The surface of this target that the binder has to cover is a patchwork of opposite charges. Neighboring strands present acidic side chains (Glu34, Glu94, Glu96, Glu122) among basic ones (Lys25, Lys30, Lys99, Arg100, Arg110), with only a few nonpolar residues, such as Leu27, Ile92 and Leu112, between them. Loops at Asn28-Gly29 and Ser114-Asp116 border the patch, and a helix contributes Glu68. A binder must answer each charge with its opposite and still find enough nonpolar surface to hold on to.

The target is acyl-coenzyme A thioesterase THEM4 from Nitrospirota, possibly a single domain of it. The binder is an antibody Fv with a heavy chain (HC) and a light chain (LC), each numbered sequentially from its first residue. Every structure and every verdict on binding below was computed; nothing was measured.

Target sequence: MKLEDDNYCFACGKNNPCGLKLSFKYLNGKLTTEFIPHKIYQGYKDITHGGIITTILDEVMIQAAIAEGMTPVTAEISVRFKNPLLTNKKVIAEAEIIKRGSRLIEAQSRLLNSSDGTVIAEASAKLIPSK

Starting binder: VH: EVQLQESGTELVKPGASVKISCKASGYTFTDYWMHWVKQRPEQGLEWIGYIILQSGIIKYNEKFKVKATLTADQSSSTAYMQLNSLTSEDSAVYFCKRPLSLFTGIEYWGQGTTLTVSS VL: DIELTQSPSSLSASLGGKVTITCKASQDIKFLLGWYQHKPGKGPRLLIHYASNLAPGIPSRFRGSGSGRDYSFSISNLEGGDIATYYCLQRWQSLTFGGGTKLEIK

Predicted structure:
Amino acid sequence: MKLEDDNYCFACGKNNPCGLKLSFKYLNGKLTTEFIPHKIYQGYKDITHGGIITTILDEVMIQAAIAEGMTPVTAEISVRFKNPLLTNKKVIAEAEIIKRGSRLIEAQSRLLNSSDGTVIAEASAKLIPSK
Amino acid sequence: EVQLQESGTELVKPGASVKISCKASGYTFTDYWMHWVKQRPEQGLEWIGYIILQSGIIKYNEKFKVKATLTADQSSSTAYMQLNSLTSEDSAVYFCKRPLSLFTGIEYWGQGTTLTVSS
Amino acid sequence: DIELTQSPSSLSASLGGKVTITCKASQDIKFLLGWYQHKPGKGPRLLIHYASNLAPGIPSRFRGSGSGRDYSFSISNLEGGDIATYYCLQRWQSLTFGGGTKLEIK
Repeated sequence: MKLEDDNYCFACGKNNPCGLKLSFKYLNGKLTTEFIPHKIYQGYKDITHGGIITTILDEVMIQAAIAEGMTPVTAEISVRFKNPLLTNKKVIAEAEIIKRGSRLIEAQSRLLNSSDGTVIAEASAKLIPSK
Repeated sequence: EVQLQESGTELVKPGASVKISCKASGYTFTDYWMHWVKQRPEQGLEWIGYIILQSGIIKYNEKFKVKATLTADQSSSTAYMQLNSLTSEDSAVYFCKRPLSLFTGIEYWGQGTTLTVSS
Repeated sequence: DIELTQSPSSLSASLGGKVTITCKASQDIKFLLGWYQHKPGKGPRLLIHYASNLAPGIPSRFRGSGSGRDYSFSISNLEGGDIATYYCLQRWQSLTFGGGTKLEIK
């Protein structure tokens, strides 16, 4: 099966009306994005859903690999949630590639509250390069 | 132990070229980017550019795009920066550096290469 | 381009004292600011990243704070080994260093 991007990705797709519409910078070995988890992304009242946090953490790791010319697919992701994230609080996510194997890429990512630097969650992933 | 060992002090004439080396040890060379930074006593620190060692992708600060050429030799774990058409403005200390690792909080720098351009 | 205005350009202080250095960015840099110590003959040493997070092995008498455009860095209980030039670095948009602060201790 050929993997194609039609801008409908839930995390970054411009054409997905329900998507997060993340945009990214890749600098100094870090892929960075900002996000405001509006109330529509809540789990429990006024608390951002863990799945949304996981989606952001996964996407920044994927996008780091894409920025280096790869076509990665996530094979495994592990997320540790450290602090709850209230809705409507701006966050920054950063990812880095920590191992660049020909058959396996390892990456890490972190989500922080941008008002006080509190670490909300951390993730690691194994990505499979398709090319 | 991670180390970035740069080439020694260089004294060169205007108009010449010089190639500064940065030998990495203590980690897998291609797992990290390599940055280069210029330091002059009166002007402080300036970012020159980076090379992504696995892929060979390079980005320059526009100020240095013509002046500097970044290369690497994976077999010797050595990054290089060539500076062309040297003038007195190129007299500086030049550092290689590995980017900050998010989870360890550790960043590594070379000891610096002093370049003096004089007639 | 993001400019960092670092103040003061030089400082003189006594052993055991405290100093404060500031770094003002031309725009919001999202906590993506580091503080570095540089001594002649050595590479710069990262002290603080994410504006306030100590790098490994850095004693807690070094502190960073701030948000948005306005950041500060302090050293308490000054020691002779703190004689150095200190720089801020932003990494939100390209890499930009502050002009540096030369610290002398009497």

In the starting model, HC Asp31 paired with target Arg100, HC Trp33 covered target Tyr26 through Gly29, and HC Leu102 and Phe103 lay along the strands. On the light chain, Lys30 met target Glu34, Arg91 met target Glu94, and Trp92 covered target Lys25 and Thr32. This was the first current lead.

The first variant combined L100V in HC with Y50F in LC: predicted to be a much worse binder. HC Leu100 had made a backbone hydrogen bond to target Lys30, while LC Tyr50 had hydrogen-bonded to target Glu94 and rested against Leu112. The variant's model settled on no reliable placement. Phenylalanine lacks tyrosine's hydroxyl, so losing the bond to Glu94 may have contributed, but the pair was not separated. The current lead stayed.

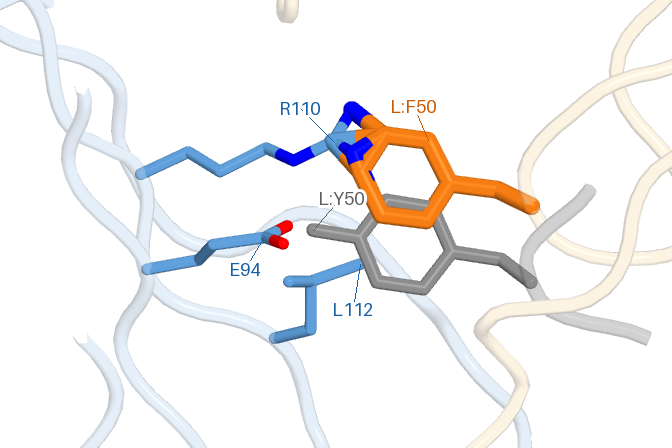
LC Y50F, with the old side chain in gray, the new one in orange and target residues Glu94, Arg110 and Leu112 in blue. Here and below, any dashes link polar atoms that lie close in one sampled model; a bond that most other predictions lack is treated as absent in the text.

The next variant carried D31E and K97L, both in HC. Relative to the current lead, it was predicted to be strongly detrimental to binding. HC Asp31 had held target Arg100 through both its backbone and its side chain; HC Lys97 had only grazed target Asn28. Glutamate keeps the negative charge but is longer, which may have disturbed the fit at Arg100. With two substitutions together, the blame cannot be assigned. The lead was retained.

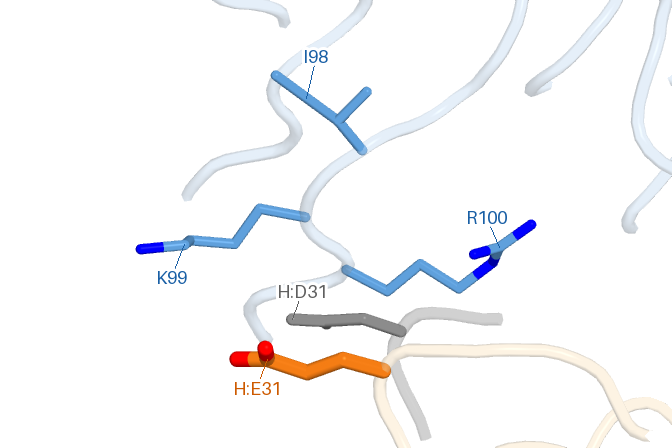
HC D31E laid onto the earlier design's pose, with target residues Ile98, Lys99 and Arg100.

Against the current lead, S101N in HC was predicted to leave a far poorer binder. HC Ser101 had made only slight contact with target Glu96, and the model could not place the asparagine version convincingly. Asparagine is bulkier, so crowding is a possible reason, though the contacts do not establish it. The lead did not change.

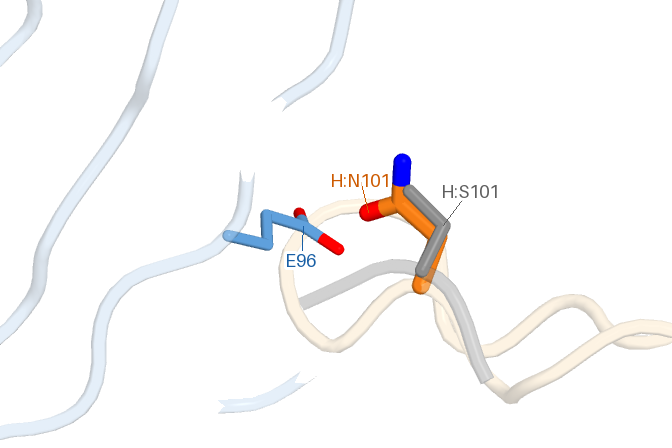
HC S101N laid onto the earlier design's pose, with target residue Glu96.

W92E in LC: a much worse binder, by prediction. LC Trp92 had spread over target Lys25 and Thr32, and no dependable interface was modelled after the substitution. Glutamate could in principle attract Lys25, but that evidently did not compensate, perhaps because the broad aromatic surface was gone. The current lead stood.

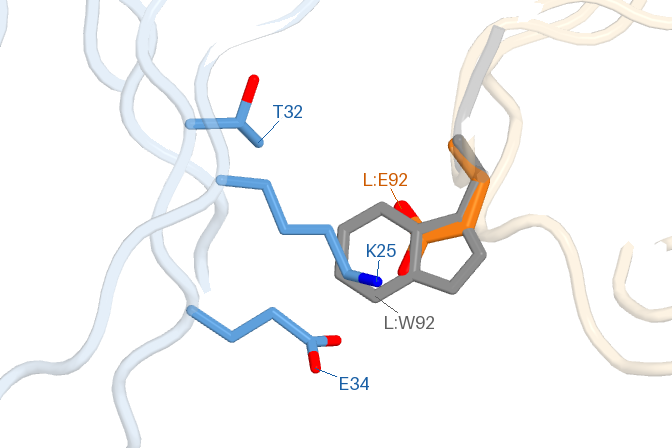
LC W92E laid onto the earlier design's pose, with target residues Lys25, Thr32 and Glu34.

L95W in LC was likely, relative to the current lead, to be severely detrimental to binding the target. LC Leu95 had sat against target Asn28, a modest nonpolar contact. The larger tryptophan left the model without a trustworthy pose, and its size may have been more than this position could accommodate. The variant was set aside.

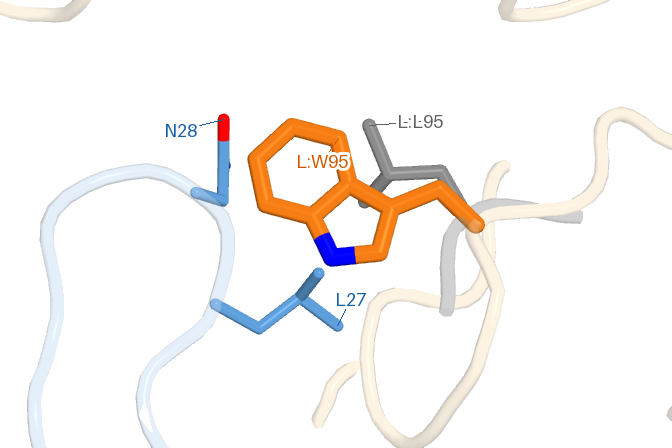
LC L95W laid onto the earlier design's pose, with target residues Leu27 and Asn28.

P99K in HC was predicted to leave the binder far poorer than the current lead. HC Pro99 had also rested against target Asn28. Lysine replaced a compact nonpolar residue with a long, positively charged one, which may have suited this spot badly; the model gave no firm placement. The lead was kept.

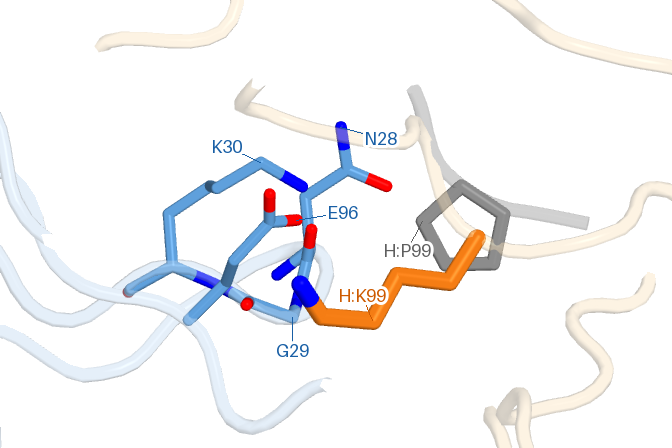
HC P99K laid onto the earlier design's pose, with target residues Asn28, Gly29, Lys30 and Glu96.

Y50D and F103L, both in HC: a better binder, according to the prediction. HC Tyr50 had made no lasting contact with the target, and Asp50 merely brushed Asn28. HC Phe103 had covered target Gln108, Ser109 and Glu122; Leu103 kept only Gln108. Elsewhere, HC Ile52 reached target Arg100 and HC Ser55 hydrogen-bonded to Glu68, while HC Trp33 let go of Leu27 and Asn28. The smaller leucine may have relieved crowding, but neither substitution can claim the gain alone. Both were carried forward in the new current lead.

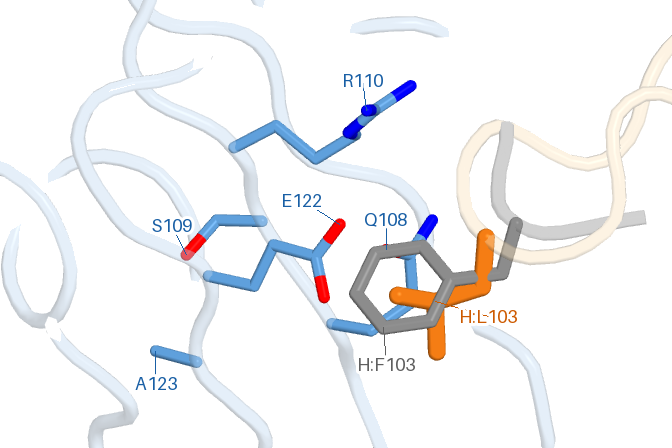
HC F103L, with target residues Gln108, Ser109, Arg110, Glu122 and Ala123.

Q93W in LC was likely to be highly detrimental to binding, relative to this new lead. LC Gln93 had touched target Lys25 and Leu27 only lightly. Tryptophan offered far more surface, yet the model found no convincing interface, possibly because there was too little room for it. The lead remained in place.

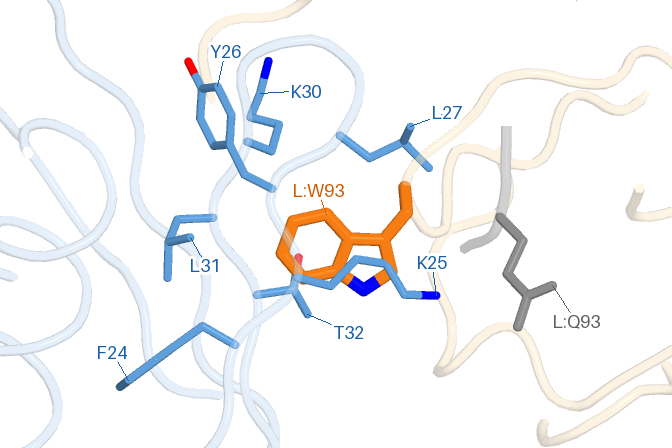
LC Q93W laid onto the earlier design's pose, with target residues Phe24, Lys25, Tyr26, Leu27, Lys30, Leu31 and Thr32.

Against the current lead, Q93G in LC was predicted to leave a better binder. Gly93 formed a backbone hydrogen bond to target Asn28, and HC Trp33 regained its contacts with Leu27 and Asn28. In exchange, HC Gln54 and Ser55 lost hydrogen bonds to Arg100 and Glu68. Removing the side chain may have let the backbone come close enough to bond. Q93G was carried forward.

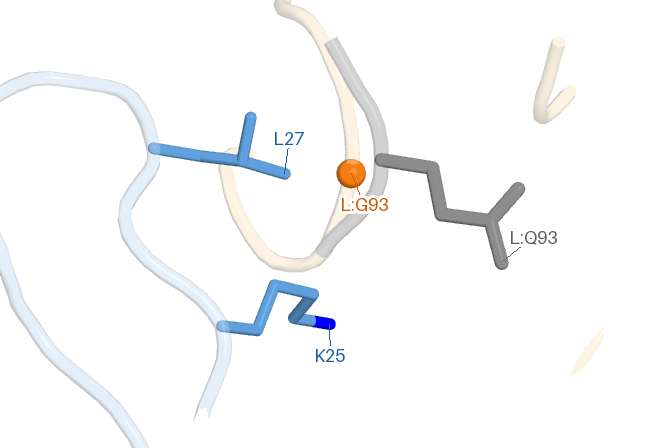
LC Q93G, with target residues Lys25 and Leu27.

R91N in LC: a much worse binder, as modelled. LC Arg91 had formed a salt bridge with target Glu94, plus a backbone hydrogen bond to Asn28. Asparagine is shorter and uncharged, so it could not replace the salt bridge, a likely reason that the predicted interface fell apart. The current lead was unaffected.

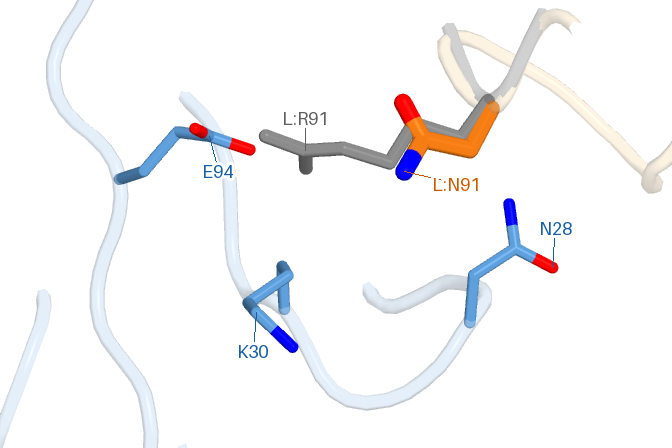
LC R91N laid onto the earlier design's pose, with target residues Asn28, Lys30 and Glu94.

L32N in LC was likely to be greatly detrimental to binding the target, compared with the current lead. LC Leu32 had lain against target Ile92 and the side of Glu94. Asparagine put a polar group where a nonpolar one had met Ile92, which may be why no secure pose emerged. The lead held.

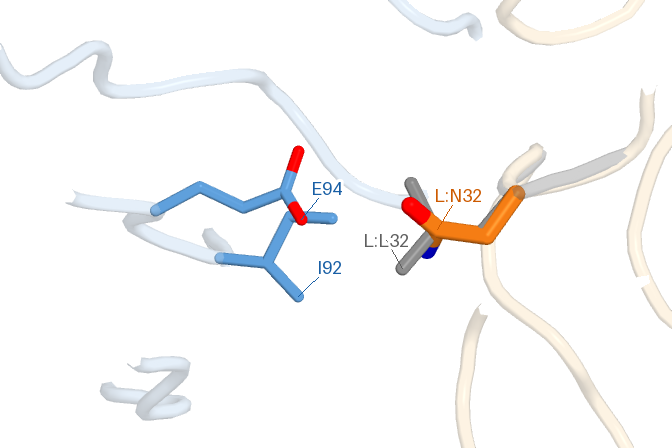
LC L32N laid onto the earlier design's pose, with target residues Ile92 and Glu94.

D31E with L103W, both in HC, was predicted to leave a far poorer binder than the current lead. This time the contacts could be followed. Glu31 kept the backbone hydrogen bond to target Arg100 but lost the one from its side chain, along with contact with Ile98 and Lys99. Trp103 covered Gln108 and Glu122 but gave up a backbone hydrogen bond to Glu96. HC Trp33 also withdrew from Leu27 and Asn28. The longer acid may have fitted Arg100 less well, though the two effects remain entangled. Neither substitution was kept.

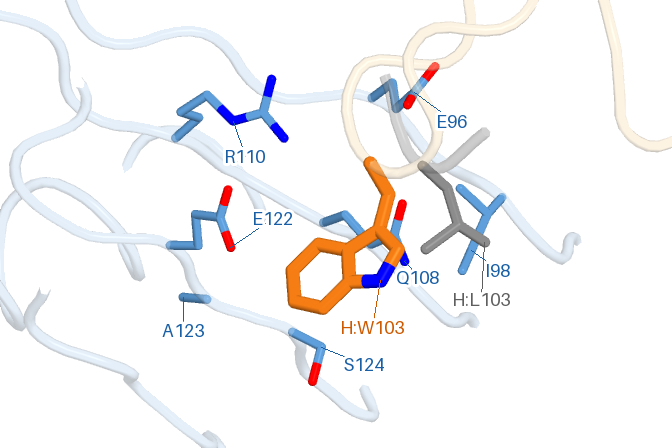
HC L103W, with target residues Glu96, Ile98, Gln108, Arg110, Glu122, Ala123 and Ser124.

H35G in HC: predicted to be a better binder. HC His35 had rested against target Asn28, and Gly35 touched nothing on the target. Nearby, HC Pro99 gained contact with Gly29, and HC Lys59 formed a hydrogen bond to the backbone of Tyr26. The gain may reflect space freed by removing the bulky ring, since the direct contact itself was lost. H35G joined the current lead.

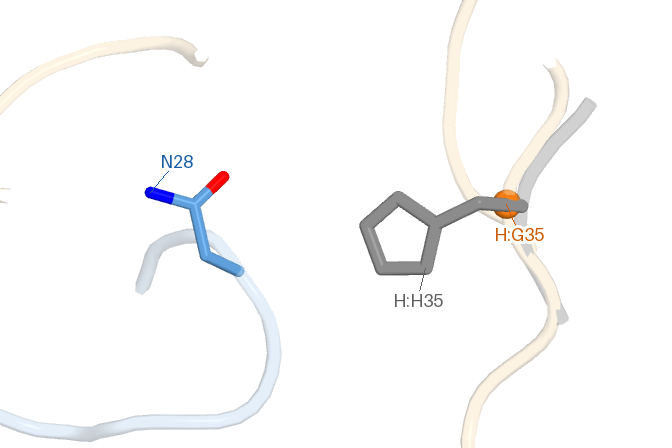
HC H35G, with target residue Asn28.

D50E in HC was likely detrimental to binding the target, relative to the updated lead, though the predicted loss was less severe than a collapse. HC Asp50 had only skimmed target Asn28, whereas Glu50 lay against it and hydrogen-bonded to its backbone. Meanwhile HC Trp33 lost Leu27 and Asn28, and HC Pro99 lost Gly29. The longer side chain may have displaced these neighbors, although other contacts were gained and the tally does not settle the matter. Asp50 stayed.

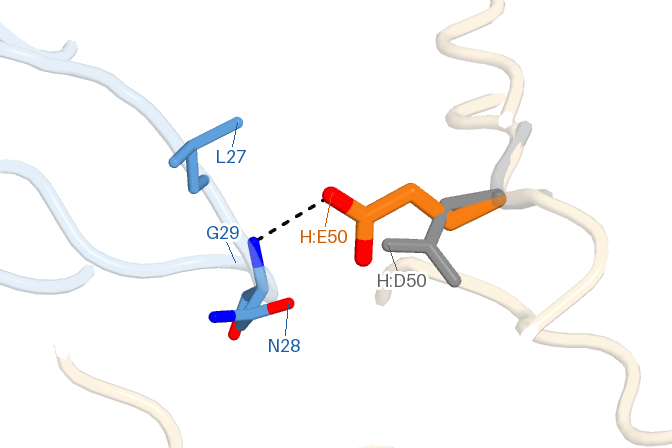
HC D50E, with target residues Leu27, Asn28 and Gly29.

Against the current lead, Y32D in HC was predicted to leave a much poorer binder. HC Tyr32 had lightly touched target Ile98 and Arg100; Asp32 touched only Arg100. An acid near an arginine looks attractive, and the light chain even gained contacts with Glu34 and Glu94, yet HC Trp33, Lys59 and Pro99 each lost one. These contacts do not fully explain so large a drop. The lead was preserved.

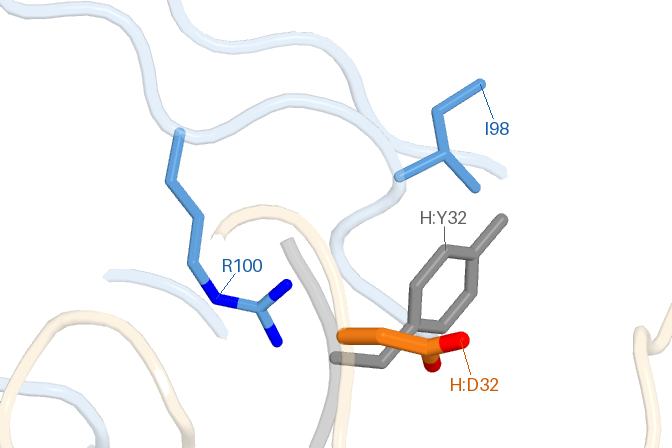
HC Y32D, with target residues Ile98 and Arg100.

F31Q and S94W, both in LC: a far worse binder, by prediction. LC Phe31 had covered the target loop from Ser114 to Gly117, while LC Ser94 had slightly touched Leu27 and Asn28. The model lost any clear placement. Glutamine lacks the aromatic surface that covered the loop, a plausible cause, but the added tryptophan may matter as much. Neither was adopted.

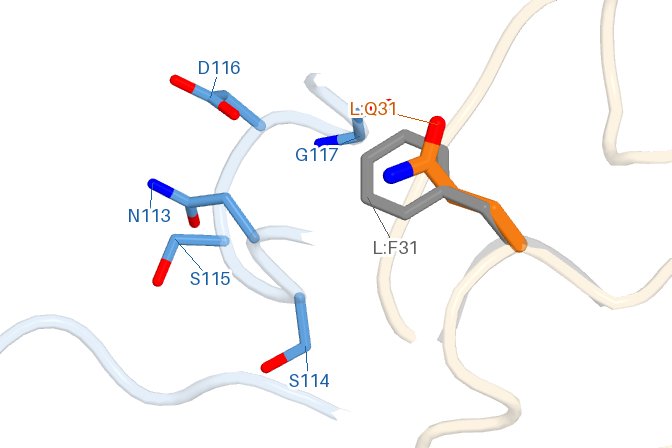
LC F31Q laid onto the earlier design's pose, with target residues Asn113, Ser114, Ser115, Asp116 and Gly117.

D31E with L103Q, both in HC, was likely to be severely detrimental to binding, relative to the current lead. HC Asp31 had again held target Arg100 through backbone and side chain, and HC Leu103 had covered Gln108, Arg110 and Glu122. No credible pose survived. Glutamine gives up leucine's nonpolar character, which may have hurt, but D31E was present too. The lead stood unchanged.

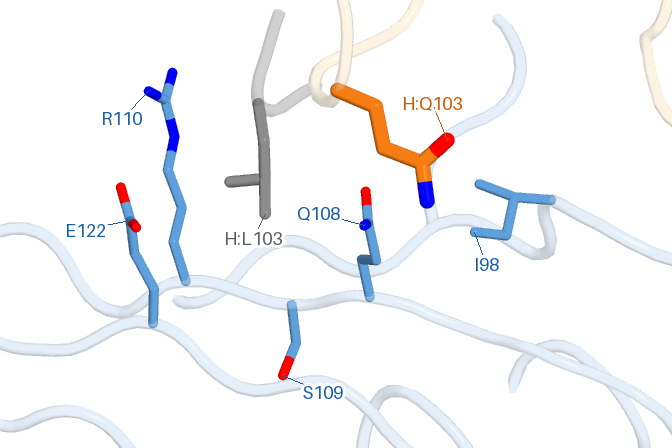
HC L103Q laid onto the earlier design's pose, with target residues Ile98, Gln108, Ser109, Arg110 and Glu122.

The overall best was therefore the lead carrying Y50D, F103L and H35G in HC and Q93G in LC, predicted to bind far better than the starting design.

Final binder: VH: EVQLQESGTELVKPGASVKISCKASGYTFTDYWMGWVKQRPEQGLEWIGDIILQSGIIKYNEKFKVKATLTADQSSSTAYMQLNSLTSEDSAVYFCKRPLSLLTGIEYWGQGTTLTVSS VL: DIELTQSPSSLSASLGGKVTITCKASQDIKFLLGWYQHKPGKGPRLLIHYASNLAPGIPSRFRGSGSGRDYSFSISNLEGGDIATYYCLQRWGSLTFGGGTKLEIK

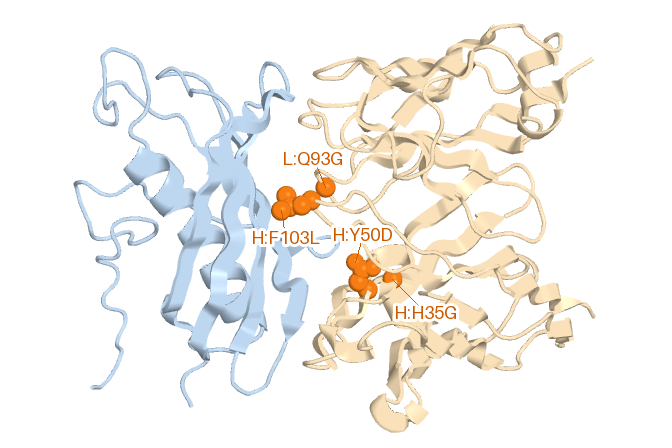
The whole final complex, with the target in pale blue, the binder in pale orange and the side chains that differ from the start as orange spheres.

The predictions favor a binder that matches this target's charges at a few fixed points and stays compact between them. LC Arg91 should remain a basic residue facing target Glu94, since its loss alone was predicted to be very costly. LC Lys30 facing Glu34 and HC Asp31 facing Arg100 follow the same logic, but Lys30 was never varied, and D31E was tried only alongside other substitutions, so the case for aspartate over glutamate is suggestive.

Nonpolar and aromatic contacts carry the rest. LC Trp92 should stay broad and aromatic over Lys25, and LC Leu32 nonpolar against Ile92. LC Phe31 probably belongs over the Ser114-Gly117 loop, though its only test was shared. HC 103 seems to favor leucine, with the caution that every substitution there came with another.

Around target Asn28, restraint is favored: glycine at LC 93 and HC 35, leucine at LC 95 and proline at HC 99. Tryptophan at LC 93 or 95 and lysine at HC 99 are best avoided. At HC 50, aspartate was favored over glutamate, while its advantage over tyrosine was never isolated. HC Tyr32 and Ser101 are also best left alone, even though they touch the target only lightly: a small contact did not mean a position was free to change.